# Swaps in an antibody Fv against a nematode release factor domain protein

The target was the prokaryotic-type class I peptide chain release factors domain-containing protein from Rhabditida, possibly a single domain of it: MILKWAMFRRTFATPKQKLKGYKFPEVKKDDCEQKYISGWGPGGQKVNTAQNAVQLTHRPTGTVVKVHESRLLPKNIEIAFDRMKFVLDRQINGENCYEEQLKRLQQAKEVKANKKRDQARREKEVFKKELEEKNIEE

The starting Fv, with VH and VL each numbered sequentially rather than by an antibody scheme: VH: QVQLVQSGAEVKKPGASVKVSCKAFGYTFTDHGMHWVRQAPGQGLEWVGWIRPNIGATNYAQKFQGRVTMTRDTSISTAYMELSRLRSDDTAVYYCARTKFGRRFDNAFDYWGQGTMVTVSS VL: DIQMTQSPSSVSASVGDRVTIACRASQSVRSYFNWYQQRPGKAPQLLIYAISNLQSGVPSRFSGSGSGTDFTLTINSLQPEDFATYYCQQGWDIPFTFGGGTKLEIK

All structures and outcomes here were predicted computationally, and none was tested in an experiment.

Trial 1. The swap VL D93Q was predicted to be beneficial relative to the starting design. In CDR-L3, the aspartate had formed a salt bridge with target R59, whereas the uncharged glutamine simply rested against that arginine. A new salt bridge appeared between VL R30 and target E33, which may have made up for the lost one. This variant became the current lead.

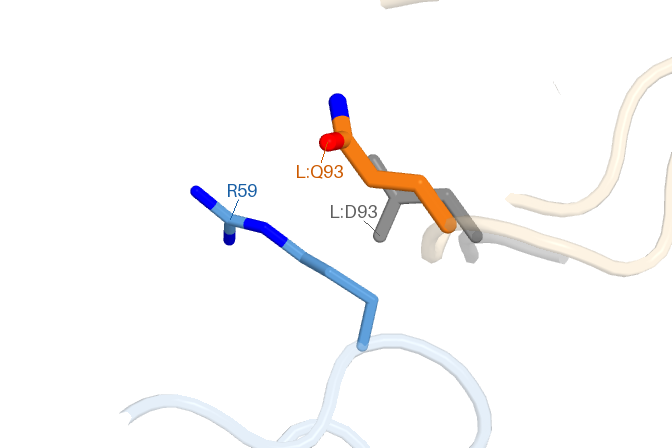
VL D93Q beside target R59, with the old side chain in gray, the new one in orange and the target in blue. Throughout, dashed lines are the polar contacts of just the one model drawn; some don't hold up in repeat predictions, and the text doesn't count them.

Trial 2. VH R52Y together with VL R30S gave a far poorer predicted binder, and the current lead stayed. In CDR-H2, the arginine had lain against Q91 on a target helix, and the tyrosine reached both Q91 and its neighbour I92. In CDR-L1, the short serine gave up the salt bridge to target E33 and found no lasting partner, while VL W92 lost its contact with target P60. The cost could have come from either swap or both.

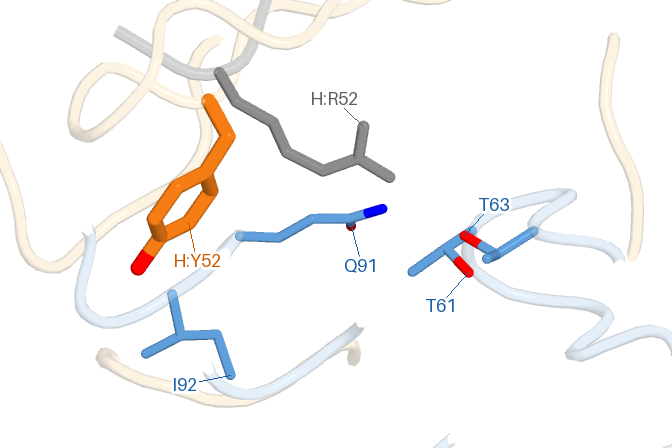
VH R52Y with target T61, T63, Q91 and I92.

Trial 3. The pair VH I55Q and VL W92V was predicted to be neutral and was not kept. The CDR-L3 tryptophan had spread across target D31, E33, R59 and P60, but valine only grazed the last two, and VL R30 lost its salt bridge. In CDR-H2, glutamine kept the isoleucine's contact with target Q91 and added R90. Nearby, VH W50 settled against target T61, and VH N54 met target I92 and hydrogen-bonded to the backbone of target N93. Gains in VH may have balanced losses in VL.

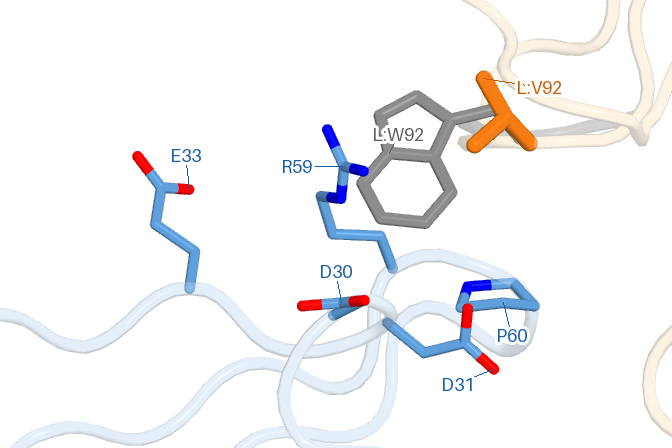
VL W92V with target D30, D31, E33, R59 and P60.

Trial 4. With VH I55M and VH N107D, the design was expected to be a much weaker binder, so both swaps were dropped. In the current lead, VH I55 touched target Q91, and VH N107 in CDR-H3 hydrogen-bonded to the backbone of target P60. The variant could not be placed reliably on the target, leaving its contacts unknown. A proline backbone can accept a hydrogen bond but cannot donate one, so replacing asparagine's donor with a carboxylate was a plausible cause, though the methionine could not be cleared.

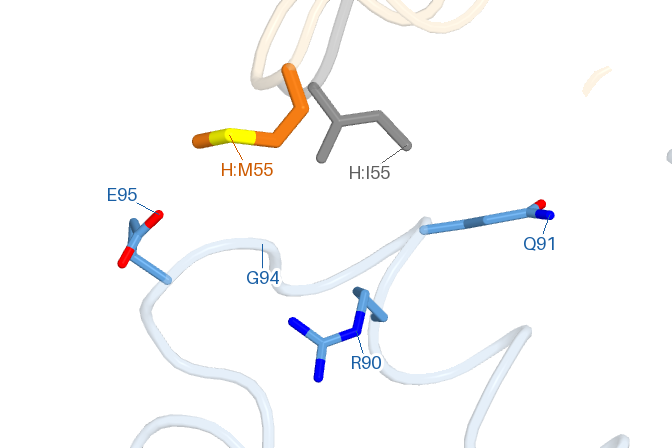
VH I55M, laid onto the earlier design's pose, with target R90, Q91, G94 and E95.

Trial 5. Combining VH F105Q with VL Q93W was predicted to be strongly deleterious, and the current lead was unchanged. The CDR-H3 phenylalanine had nestled among target P25, H58, T61, L88 and I92, a largely nonpolar patch where loop, strand and helix meet. Polar glutamine would probably suit that patch poorly, and tryptophan added bulk where VL Q93 had met target R59. No dependable binding arrangement emerged to help separate these possibilities.

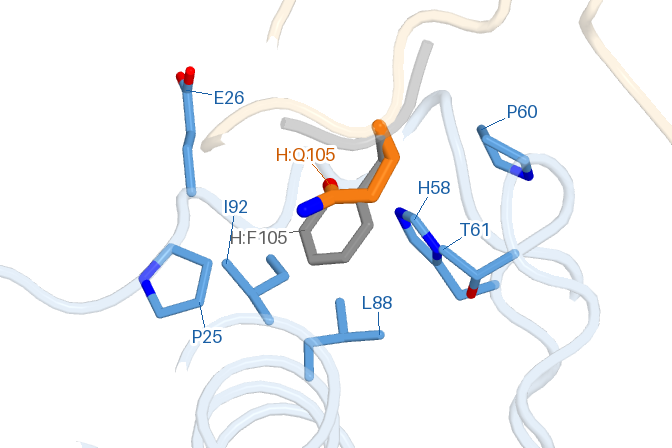
VH F105Q with target P25, E26, H58, P60, T61, L88 and I92.

Trial 6. VL G91S, made alone, was far inferior by the score and was discarded. This CDR-L3 glycine had only brushed target P60, yet with serine the Fv's position on the target became uncertain. Direct contacts did not explain so large an effect. Glycine fits tight spaces and backbone angles that other residues cannot, so the loop's shape may have depended on it.

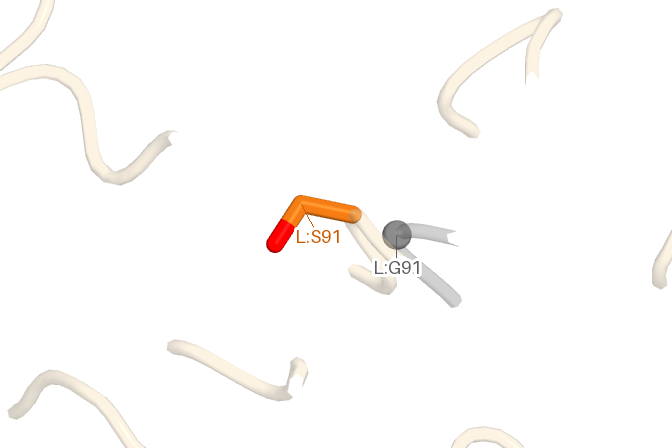
VL G91S, with no target residue near enough to be drawn.

Trial 7. The swaps VH N59L and VH F105L were together predicted to be very harmful, and neither was carried forward. VH N59 in CDR-H2 had made only glancing contact with target T61, while VH F105 had occupied the nonpolar patch. The modelled complex was too uncertain to show what the leucines did. Leucine is hydrophobic but lacks phenylalanine's broad, flat ring, which might have mattered, although this pair could not settle the question.

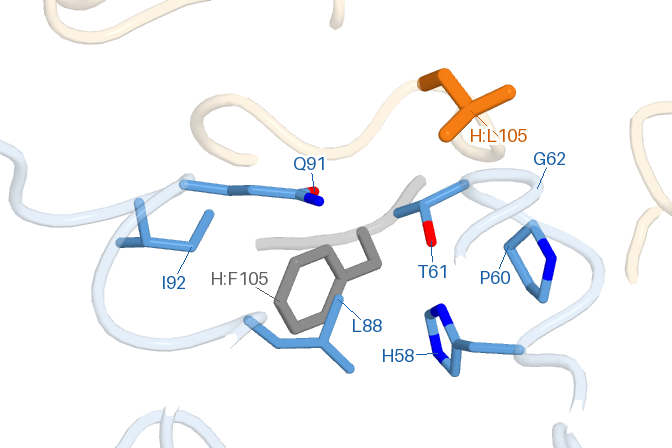
VH F105L, laid onto the earlier design's pose, with target H58, P60, T61, G62, L88, Q91 and I92.

Trial 8. On its own, VH R52T made a poorer predicted binder and left the current lead in place. Threonine scarcely reached target Q91, against which the arginine had rested, and the salt bridge from VL R30 to target E33 disappeared. VH W50, N54 and I55 gained contacts with target T61, G94 and R90, respectively, without making up the difference. Reach may have counted here, though the large tyrosine of trial 2 gave no evidence that size alone would do.

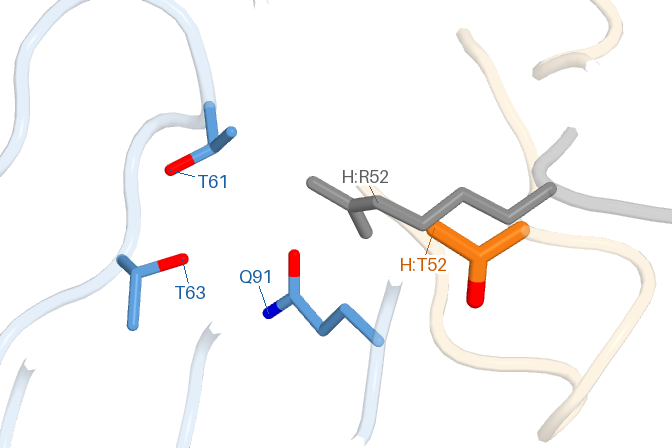
VH R52T with target T61, T63 and Q91.

Trial 9. VH F105L, this time alone, was predicted to be strongly deleterious and was not kept. Of the patch that phenylalanine had covered, leucine held only target I92. VH R103 also lost its contact with target I92 and its hydrogen bond to target N93, and VL R30 traded its salt bridge for a hydrogen bond to the backbone of target D30. The ring therefore seemed both to fill the patch and to steady the surrounding CDR-H3. Its loss could have been enough to account for trials 5 and 7.

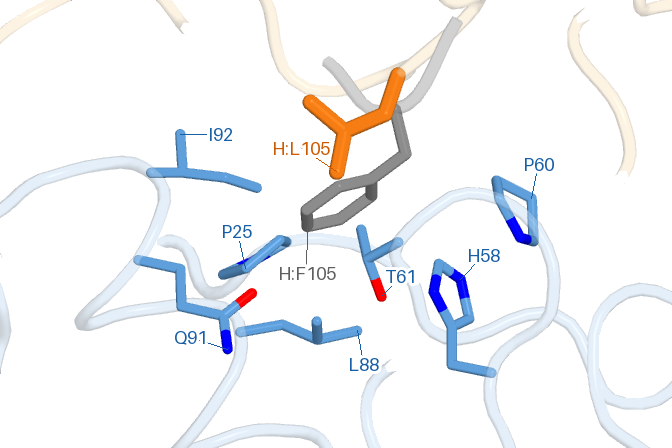
VH F105L with target P25, H58, P60, T61, L88, Q91 and I92.

Trial 10. A variant carrying VH R52H and VL Y32K was expected to be a much weaker binder, so the current lead stood. The CDR-L1 tyrosine had hydrogen-bonded to target D31 and lain against both D31 and P60. Lysine might seem a natural partner for an aspartate, but it offers no ring to set against a proline. Histidine, meanwhile, shortened the side chain that had reached target Q91. With no trustworthy model of the complex, neither swap could be singled out.

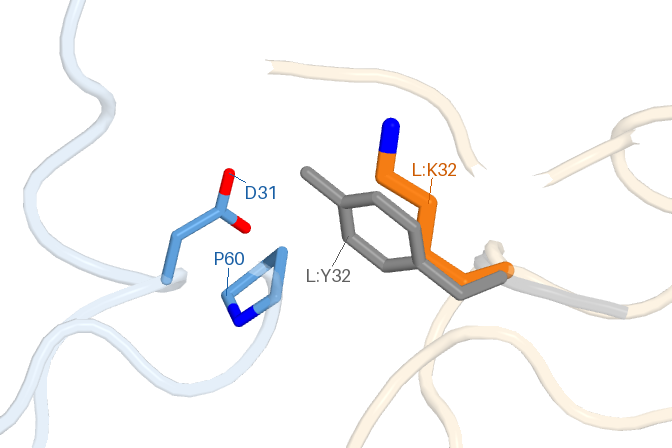
VL Y32K, laid onto the earlier design's pose, with target D31 and P60.

Trial 11. VH I55S with VL W92A produced a better predicted binder, which became the current lead. Serine stayed against target Q91 and added a hydrogen bond to its backbone, something isoleucine's side chain cannot do. VH W50 gained packing and a backbone hydrogen bond at target T61, and VH N54 bonded to the backbone of target N93. Alanine surrendered the tryptophan's broad contact and only skimmed target R59 and P60. Also lost were the VL R30 bridge to target E33 and the contacts of VL Y32 with target P60 and VH R103 with target I92. As in trial 3, contacts shifted toward CDR-H2, perhaps more favorably here, but the credit belonged to the pair.

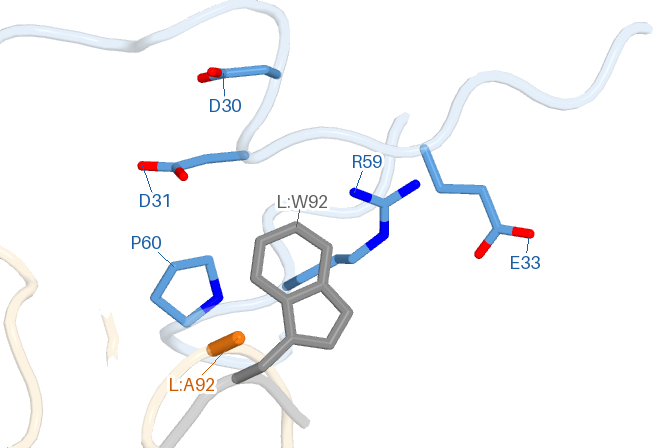
VL W92A with target D30, D31, E33, R59 and P60.

Trial 12. VL R30F was predicted to be harmless but no improvement, and the current lead kept its arginine. That arginine had touched target D30, hydrogen-bonded to its backbone and formed a salt bridge with target D31, but it also sat near the positive charge of target R59. Phenylalanine retained only the packing against D30, while VL F96 picked up target P60. Losing an attraction and a repulsion together may have roughly cancelled out.

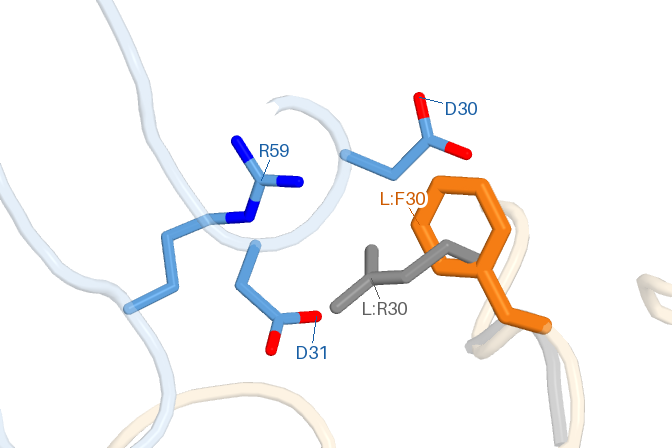
VL R30F with target D30, D31 and R59.

Trial 13. Pairing VH S55W with VL I94S left the design far inferior by the score, and both swaps were set aside. Tryptophan lay against target R90 and G94, giving up the serine's hold on Q91. In CDR-L3, the isoleucine had rested on target G62 and shared a main-chain hydrogen bond with target R59, whereas serine kept only a faint contact with R59. VH N59 also lost its bond to the backbone of target T61, and VH F105 its contact with target P60. Either swap could have loosened the fit along this target loop.

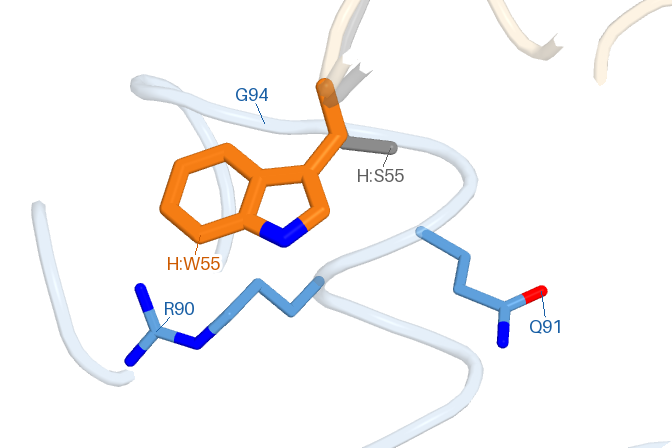
VH S55W with target R90, Q91 and G94.

Trial 14. VH G33A and VL Q93D were jointly predicted to be helpful, and the variant became the current lead. Aspartate stayed against target R59 and restored the salt bridge. In CDR-H1, neither glycine nor alanine made a persistent target contact, but VH R52 gained target I92, and VL Y32 and F96 both closed onto target P60. Since the opposite swap at VL 93 had been favored in trial 1, aspartate was not simply the better residue. The alanine may have helped indirectly, or the swaps of trial 11 may have changed what suited VL 93.

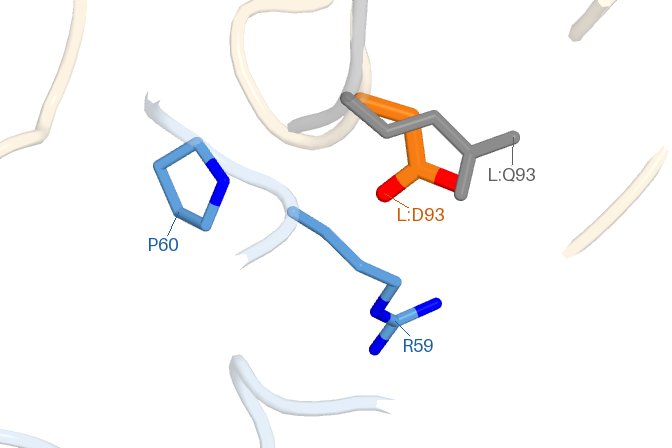
VL Q93D with target R59 and P60.

The design from trial 14 was the best overall and a far better predicted binder than the start, with a confidently modelled interface. It carried VH G33A, VH I55S and VL W92A, with VL 93 back at its original aspartate.

Its sequence was: VH: QVQLVQSGAEVKKPGASVKVSCKAFGYTFTDHAMHWVRQAPGQGLEWVGWIRPNSGATNYAQKFQGRVTMTRDTSISTAYMELSRLRSDDTAVYYCARTKFGRRFDNAFDYWGQGTMVTVSS VL: DIQMTQSPSSVSASVGDRVTIACRASQSVRSYFNWYQQRPGKAPQLLIYAISNLQSGVPSRFSGSGSGTDFTLTINSLQPEDFATYYCQQGADIPFTFGGGTKLEIK

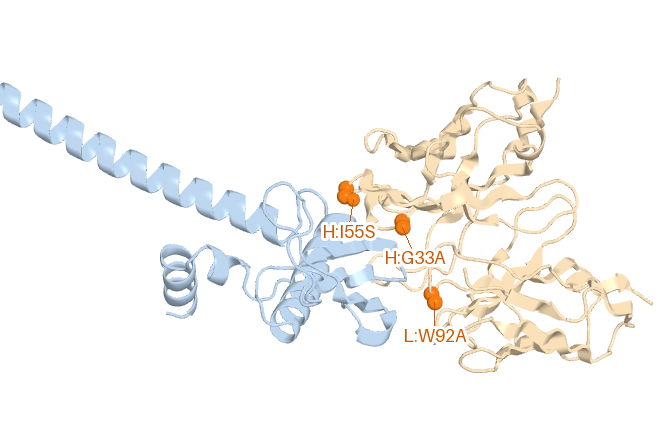
The whole final complex, with the target in pale blue, the binder in pale orange and the side chains that differ from the start as orange spheres.

Against this target, the predictions most clearly favored phenylalanine at VH 105, covering the patch of target P25, H58, P60, T61, L88 and I92, where even leucine fell far short. Around it, they favored side chains that hydrogen-bond to the target's backbone: VH N54 and S55 along target Q91 to N93, and VH W50, N59 and N107 along target P60 to G62. Arginine was preferred at VH 52, against the target helix, and VH R103 added bonds to target K23 and N93. In VL, the best design set the rings of Y32 and F96 against target P60, I94 along target R59 and G62, and D93 opposite target R59. Many of these residues were changed only in pairs or not at all, so their individual worth was less certain.

The predictions also favored small residues at VH 55 and VL 92 in combination, and alanine at VH 33 alongside VL D93. Salt bridges appeared negotiable, since VL 30 tolerated phenylalanine and VL 93 accepted glutamine. The clearest things to avoid were removing the ring at VH 105, shortening VH R52 to threonine and replacing VL G91 with serine, even though that glycine hardly met the target.